Designing a minibinder against bacterial ribosomal protein uS11

The surface this binder covers on uS11, a protein of the bacterial small ribosomal subunit, is mostly beta sheet, bordered by loops and helices. It presents aromatic and aliphatic side chains among polar and positively charged ones. The 70-residue binder lays two helices across it.

Target sequence: MGEQKVKTIEGAPDSKSQTKGSGGKRAKRKVPQGRIYVQSTYNNTIITVTDPAGQVLGWGSAGLTGFKGSKKSTPYAAQRTMEETMGKLKNLEIKQVDVYIKGVGSGRDSAIRALQSAGVEVMSIQDVTPIRHGGVRPKKVRRV

Starting binder: PFEPTMSFDVDMTDEEIAREALRQFNENQRRFRREPPGASDEEVIEFTFAMMDAFERAMERLAARRAAQQ

Predicted starting complex, target first:
Amino acid sequence: MGEQKVKTIEGAPDSKSQTKGSGGKRAKRKVPQGRIYVQSTYNNTIITVTDPAGQVLGWGSAGLTGFKGSKKSTPYAAQRTMEETMGKLKNLEIKQVDVYIKGVGSGRDSAIRALQSAGVEVMSIQDVTPIRHGGVRPKKVRRV
Amino acid sequence: PFEPTMSFDVDMTDEEIAREALRQFNENQRRFRREPPGASDEEVIEFTFAMMDAFERAMERLAARRAAQQ
Repeated sequence: MGEQKVKTIEGAPDSKSQTKGSGGKRAKRKVPQGRIYVQSTYNNTIITVTDPAGQVLGWGSAGLTGFKGSKKSTPYAAQRTMEETMGKLKNLEIKQVDVYIKGVGSGRDSAIRALQSAGVEVMSIQDVTPIRHGGVRPKKVRRV
Repeated sequence: PFEPTMSFDVDMTDEEIAREALRQFNENQRRFRREPPGASDEEVIEFTFAMMDAFERAMERLAARRAAQQ
């Protein structure tokens, strides 16, 4: 029985101590791919930013950004709301996004342009706004 | 699945509403992920817009209450 070469506890398994200090070490999360949801109603523009799993990272609303009344649904309001929302999330270093749009507002293009101007690559755009299909034609004009 | 809900007190400032809305978004998201583990991508998208709708409805109710007091 010579020497037992049992010292093969090649350390490996000390997979204990996985207690990552949640304090301090999680100061910054990077989200290189994210999702952006733009909901444009005639009363407001709301923008929500999530990670690919759908966790909300940040959001913005034209009403809470300082626009009032009908100005909340204008192209300019949408642009400003996107700029503020993305500015608050700059530390996440979002590089690529998929965009989902819902609603019939005039600010959809402006919000997307603001996003691109911030240096974020738009990988896809899906418009989930309800679409009229099988349009109902008006009746013929009546005649006396 | 379930419908997200949101509500705000009539005496909250806009700044408090903004912080509270994010908290409520995250709470609704945590419930959504637990209740149907493995939700499809389409379900996640639909739920996210449902949360945004819930926020707008909550703000409409809040505005109506504020107008009745002001």

No experiments stand behind this account: structures and binding effects alike are computational predictions. Each variant is compared with the parent, the best design so far, and mutations are always in the binder.

Problem 1. What does arginine in place of Gln29, in the first helix, do? Solution. Predicted affinity is about unchanged, so the parent stays. Glutamine hydrogen-bonds to the backbone of target Gly54 and rests against target Gln55. Arginine touches both without that bond, while binder Ile17 picks up target Leu64. The bond appears dispensable.

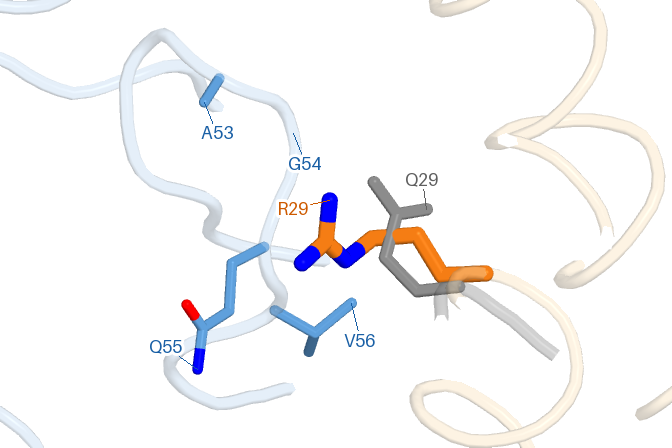
Arginine in place of Gln29 near target Gly54 and Gln55, with the old side chain gray, the new one orange and target residues blue. The close-ups each come from a single predicted structure, whose polar contacts are dashed; the description keeps to bonds found in a majority of the models.

Problem 2. How does the second helix fare with arginine in place of Ile45 and glutamine in place of Phe49? Solution. Predicted affinity falls sharply, and neither mutation is kept. Arg45 still meets target Tyr37 and Tyr100, as isoleucine does. Phe49 spans target Tyr37, Gln39, Tyr100, Ile101, Lys102 and Val128, whereas glutamine retains only Val128. Losing the ring is a plausible cause, but the arginine may also contribute.

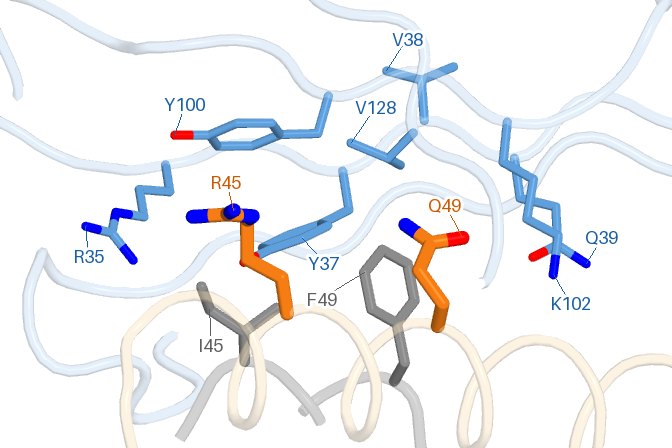
Arginine in place of Ile45 and glutamine in place of Phe49, near target Tyr37, Tyr100 and Val128.

Problem 3. What about tyrosine in place of Phe49? Solution. The mutation is predicted to be tolerated, without displacing the parent. Tyrosine preserves most of the ring's packing and adds hydrogen bonds to the target backbone at Val38, Tyr100 and Ile101. Binder Glu56, meanwhile, loses its bond to target Thr41. The cost of removing water from a hydroxyl may also offset the new bonds.

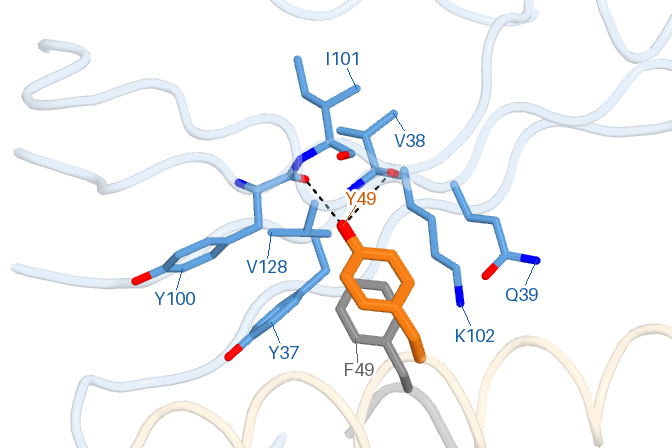
Tyrosine in place of Phe49, among target Tyr37, Val38, Tyr100 and Ile101.

Problem 4. What follows from lysine in place of Asp14, early in the first helix? Solution. Predicted affinity holds level, and the parent stands. Both side chains lie against target Leu64, whose hydrocarbon offers no charge to pair with. That may explain why reversing the charge matters so little.

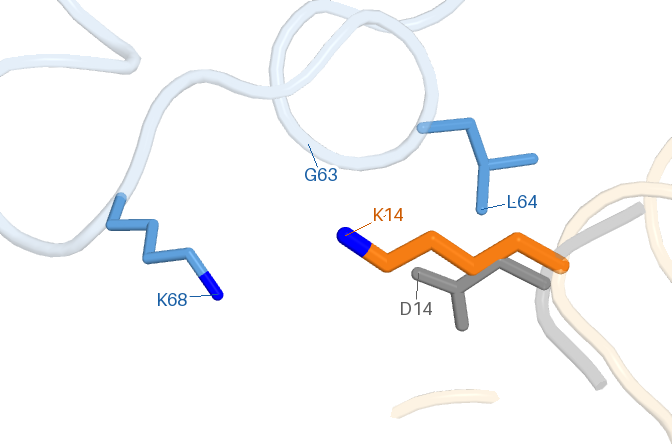
Lysine in place of Asp14, near target Leu64 and Lys68.

Problem 5. How does phenylalanine in place of Gln29 compare? Solution. It is expected to enhance affinity, and this variant becomes the parent. The hydrogen bond to target Gly54 gives way to packing against Gly54 and Gln55. Arginine reaches the same residues without benefit, so the gain probably reflects how a flat, nonpolar ring lies on a loop whose glycine leaves the backbone accessible.

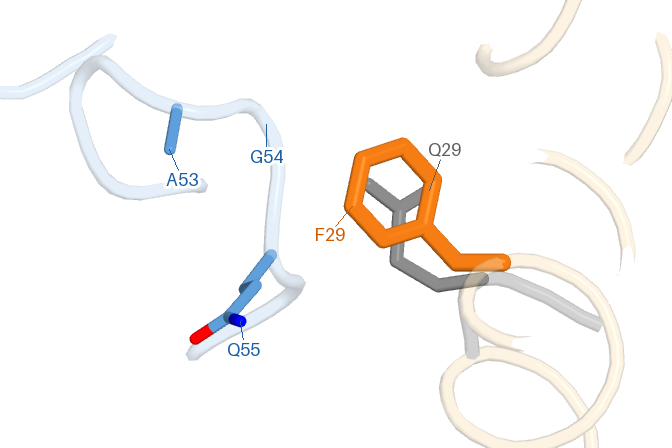
Phenylalanine in place of Gln29, beside target Ala53, Gly54 and Gln55.

Problem 6. What happens with glutamine in place of Leu22 and arginine in place of Glu56, one in each helix? Solution. Predicted affinity falls, and both are dropped. Leucine's packing on target Val56 and Trp59 dwindles to a graze, as does position 56's contact with target Ile46. Binder Asn26 gains a hydrogen bond to target Gln55, but binder Ala18 loses its backbone bond to Trp59. Either mutation could be responsible.

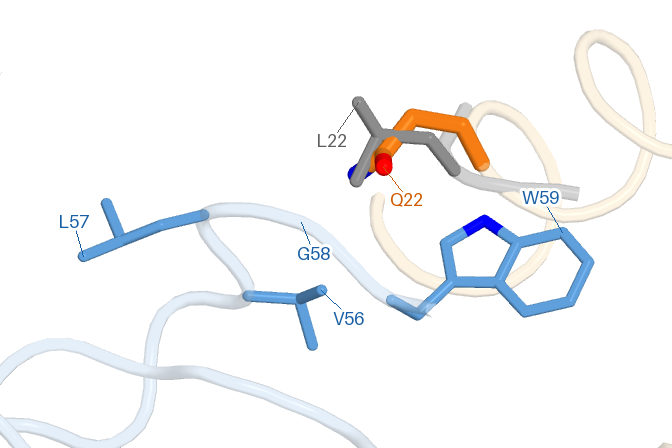
Glutamine in place of Leu22, near target Val56, Gly58 and Trp59.

Problem 7. What is the effect of glutamine in place of Asn26, in the first helix? Solution. Predicted affinity rises, so Gln26 joins Phe29 in the parent. Asparagine only brushes target Gln55 and Val56, whereas glutamine hydrogen-bonds to the Val56 backbone. An extra methylene apparently brings the amide within reach, outweighing the contact binder Leu22 loses with Val56.

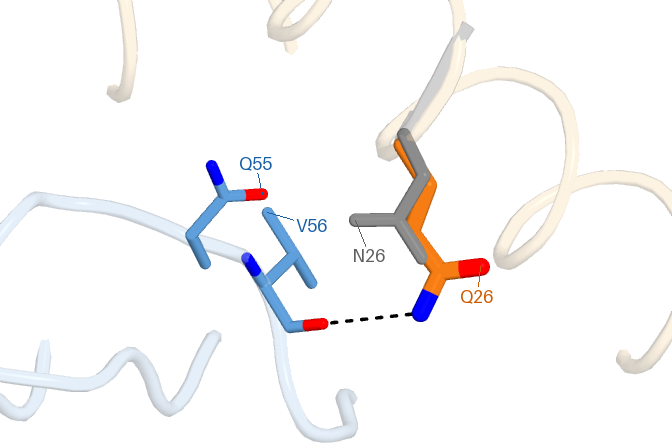
Glutamine in place of Asn26, beside target Gln55 and Val56.

Problem 8. What does methionine in place of Ala18, in the first helix, bring? Solution. Predicted affinity scarcely moves, and alanine stays. The backbone hydrogen bond to target Trp59 persists, and the longer side chain adds packing on target Trp59 and Leu64. These contacts alone do not explain the flat result.

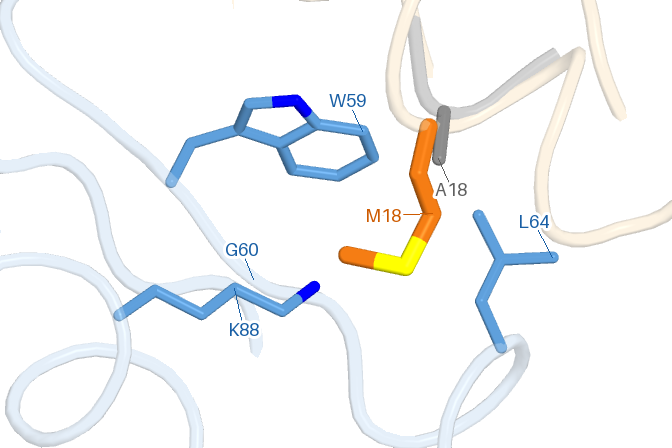
Methionine in place of Ala18, near target Trp59, Leu64 and Lys88.

Problem 9. How does methionine in place of Glu56, in the second helix, perform? Solution. It is expected to reduce affinity and is not adopted. In this parent, glutamate hydrogen-bonds to target Asn44 and leans on target Ile46. Methionine gives up the bond and packs against target Gln39, Thr41 and Ile46. A nonpolar chain may be a poor match for this largely polar patch.

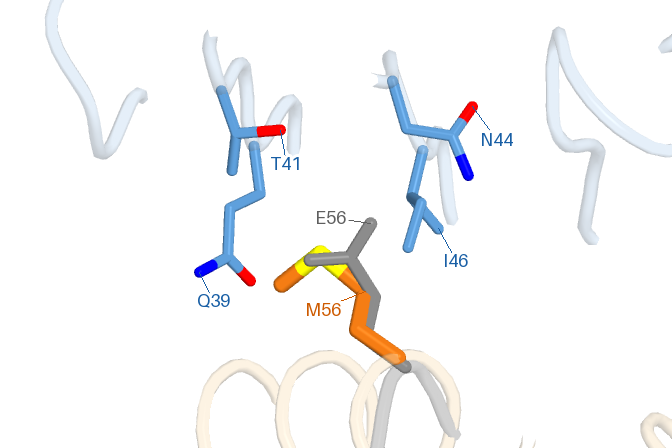
Methionine in place of Glu56, among target Gln39, Thr41, Asn44 and Ile46.

Problem 10. What comes of glutamate in place of Ala18 together with threonine in place of Glu56? Solution. The pair is predicted to be tolerated, leaving the parent as it is. Glu18 keeps the backbone bond to target Trp59 and adds packing there. Thr56 loses the bond to target Asn44 and merely skims target Gln39 and Ile46. Either that bond is dispensable with a small polar residue here, or Glu18 compensates.

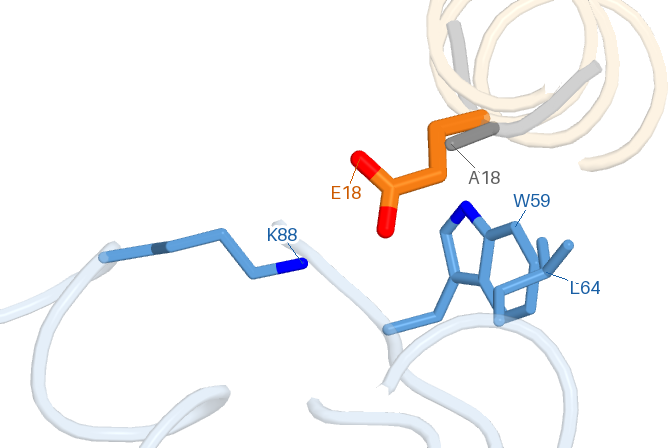
Glutamate in place of Ala18, near target Trp59, Leu64 and Lys88.

Problem 11. What does valine in place of Leu22 do? Solution. Predicted affinity falls steeply, so leucine remains. Valine contacts target Val56 and Gly58 rather than Trp59, and binder Ala18 loses its backbone bond to that tryptophan. New contacts elsewhere, including binder Met6 on Trp59, do not make up for it. Like glutamine earlier, valine seems unable to supply leucine's nonpolar reach, and its beta branch is also less suited to a helix.

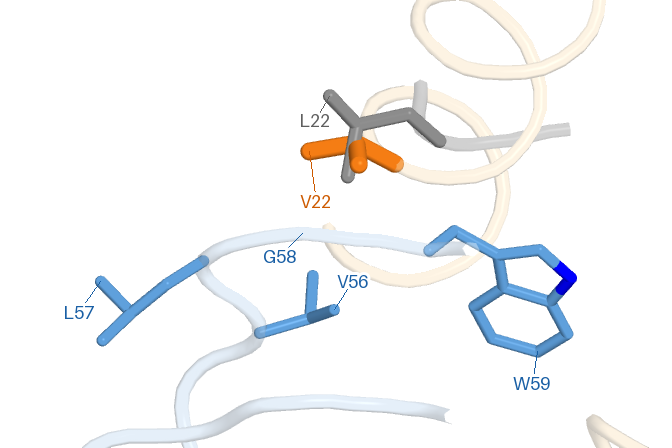
Valine in place of Leu22, near target Val56, Gly58 and Trp59.

Problem 12. How does threonine in place of Phe49 fare? Solution. It is predicted to be severely damaging and is discarded. Of the ring's broad footprint, only target Lys102 remains, despite added contacts elsewhere such as binder Phe55 on target Ser61. Taken with the tyrosine and glutamine variants, this suggests that the site needs a large aromatic side chain.

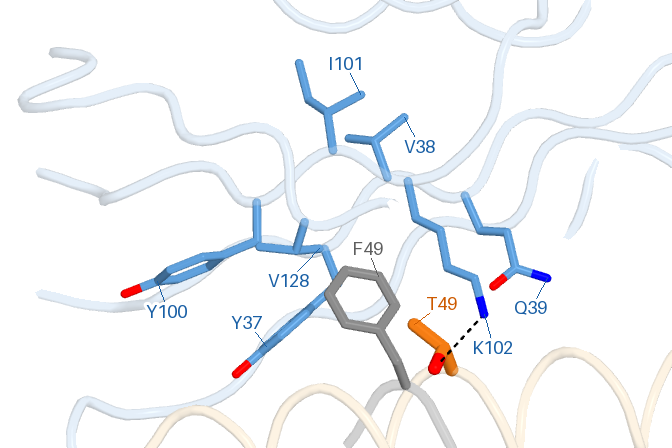
Threonine in place of Phe49, among target Tyr37, Tyr100, Lys102 and Val128.

Problem 13. What about aspartate in place of Ala18? Solution. Predicted affinity stays about the same, as does the parent. Aspartate keeps the backbone bond to target Trp59, adds a further hydrogen bond to it and forms a salt bridge with target Lys88. Such interactions may gain little over those the same groups make with water.

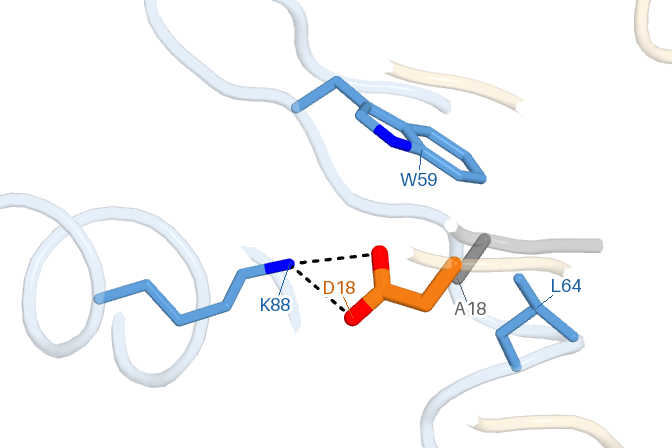
Aspartate in place of Ala18, near target Trp59 and Lys88.

Problem 14. What results from leucine in place of Glu56? Solution. Predicted affinity falls, and glutamate is retained. Leucine packs on target Gln39, Asn44 and Ile46 but cannot make glutamate's hydrogen bond to Asn44. Given the methionine and threonine variants, crowding polar groups with a bulky nonpolar chain may matter more than losing the bond.

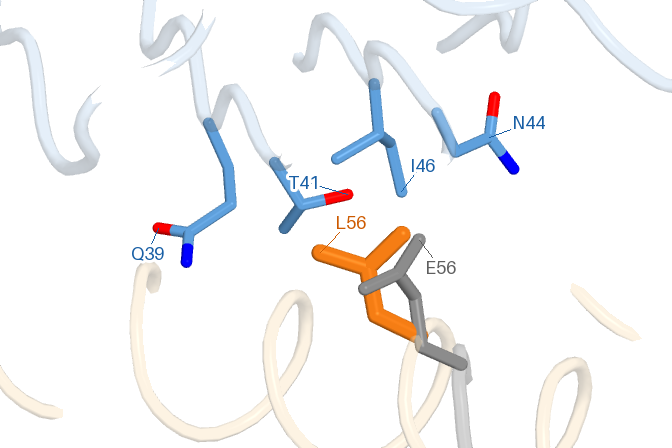
Leucine in place of Glu56, among target Gln39, Asn44 and Ile46.

Problem 15. What happens with methionine in place of Ala21, in the first helix? Solution. This is expected to reduce affinity greatly, and the parent stands. Both residues rest on target Trp59, but binder Gln26 now loses its bond to the target Val56 backbone, while binder Glu56 gains one to target Gln39. The larger side chain probably pushes the helix out of position.

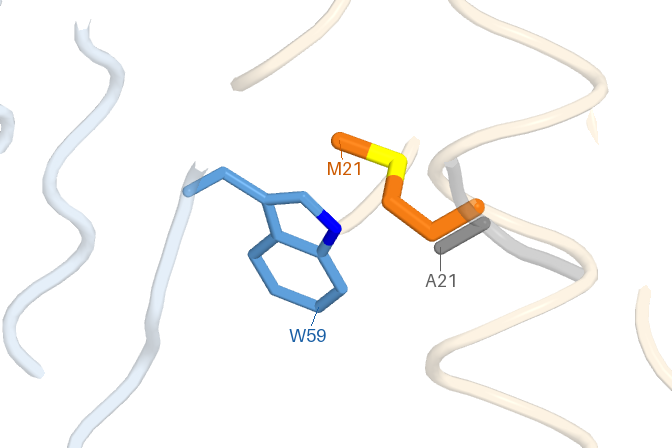
Methionine in place of Ala21 beside target Trp59, with the old binder superimposed on the new pose.

Problem 16. How does the first helix respond to valine in place of Ile17 and methionine in place of Ala18? Solution. Predicted affinity falls a long way, and neither is carried forward. Isoleucine's light touch on target Trp59 and Leu64 disappears with valine. Met18 meets Leu64, but the backbone bond to Trp59 is gone. Since Met18 alone is predicted to be tolerated, valine is implicated, at least in this pairing, perhaps through an altered helix position.

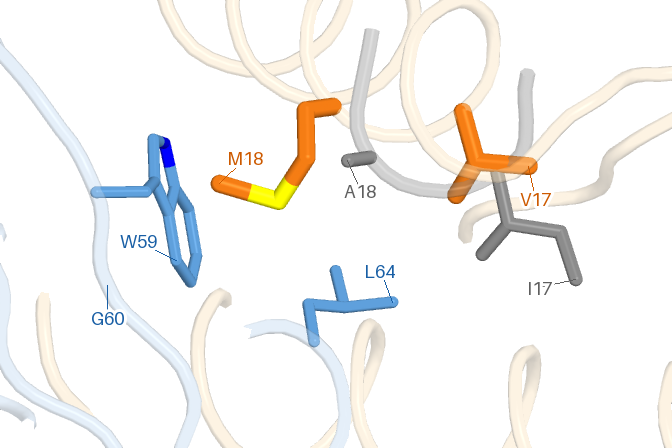
Valine in place of Ile17 and methionine in place of Ala18, near target Trp59 and Leu64.

Problem 17. What does leucine in place of Phe25, in the first helix, do? Solution. The mutation is predicted to be damaging, so phenylalanine stays. Both pack on target Val56 and Trp59, and the variant even adds binder Ile17 on target Leu64 and binder Phe55 on target Ser61. The contacts do not account for the loss, though a ring may cover this patch more fully.

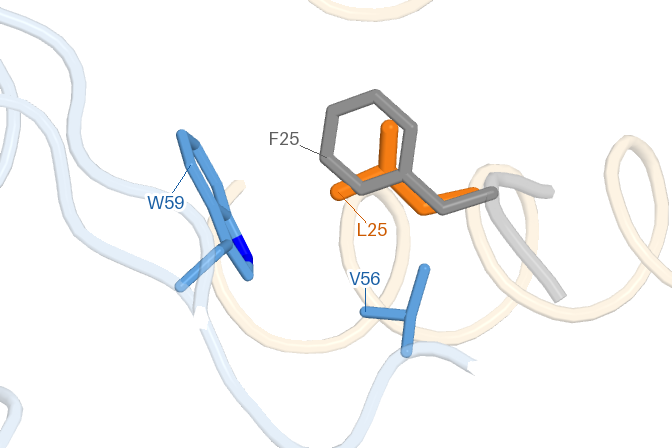
Leucine in place of Phe25, beside target Val56 and Trp59.

Problem 18. What follows from methionine in place of Ala18 with glutamate in place of Pro36, in the loop between the helices? Solution. The combination is predicted to be advantageous, and both mutations are kept. Met18 preserves the backbone bond to target Trp59 and adds packing on target Trp59 and Leu64. Neither proline nor glutamate at 36 makes lasting contact with the target. Because Met18 alone is predicted to be neutral, Glu36 seems to contribute, by itself or with Met18, possibly by relaxing the loop.

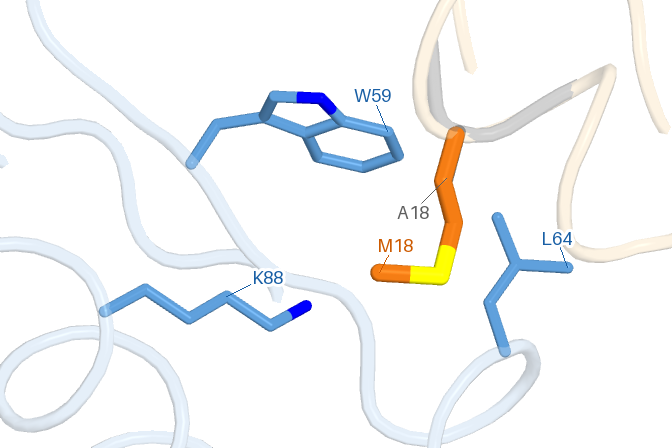
Methionine in place of Ala18 near target Trp59, Leu64 and Lys88, with the old binder superimposed on the new pose.

This last variant is the best overall, carrying Met18, Gln26, Phe29 and Glu36. Its predicted affinity is far above that of the starting binder, and its interface is modelled with confidence.

Final binder: PFEPTMSFDVDMTDEEIMREALRQFQENFRRFRREEPGASDEEVIEFTFAMMDAFERAMERLAARRAAQQ

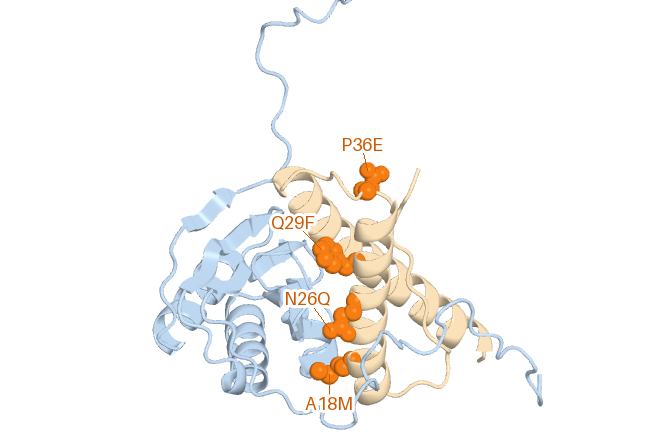
The final complex, with the target pale blue, the binder pale orange and side chains that differ from the start as orange spheres.

What does this target want? Around target Trp59 and Val56, the predictions favor a close-fitting first helix with a small alanine at 21, leucine at 22 and an aromatic ring at 25, with Ile17 preserved. They also favor glutamine at 26, long enough to reach the target backbone, and phenylalanine at 29 against the target's Gly54 loop. Binder positions 14 and 18 appear more permissive, and the preferred design pairs Met18 with Glu36.

On the second helix, the predictions favor an aromatic residue at 49 and a polar one, such as glutamate, at 56. Binder Ile45, Thr48, Met52 and Phe55 supply further packing, Asp41 pairs with target Arg35, and Asp53 hydrogen-bonds to target Gln39, though none of these is tested alone. The modelled results argue against shortening 17 or 22, enlarging 21, removing the rings at 25 or 49, and placing a bulky nonpolar chain at 56.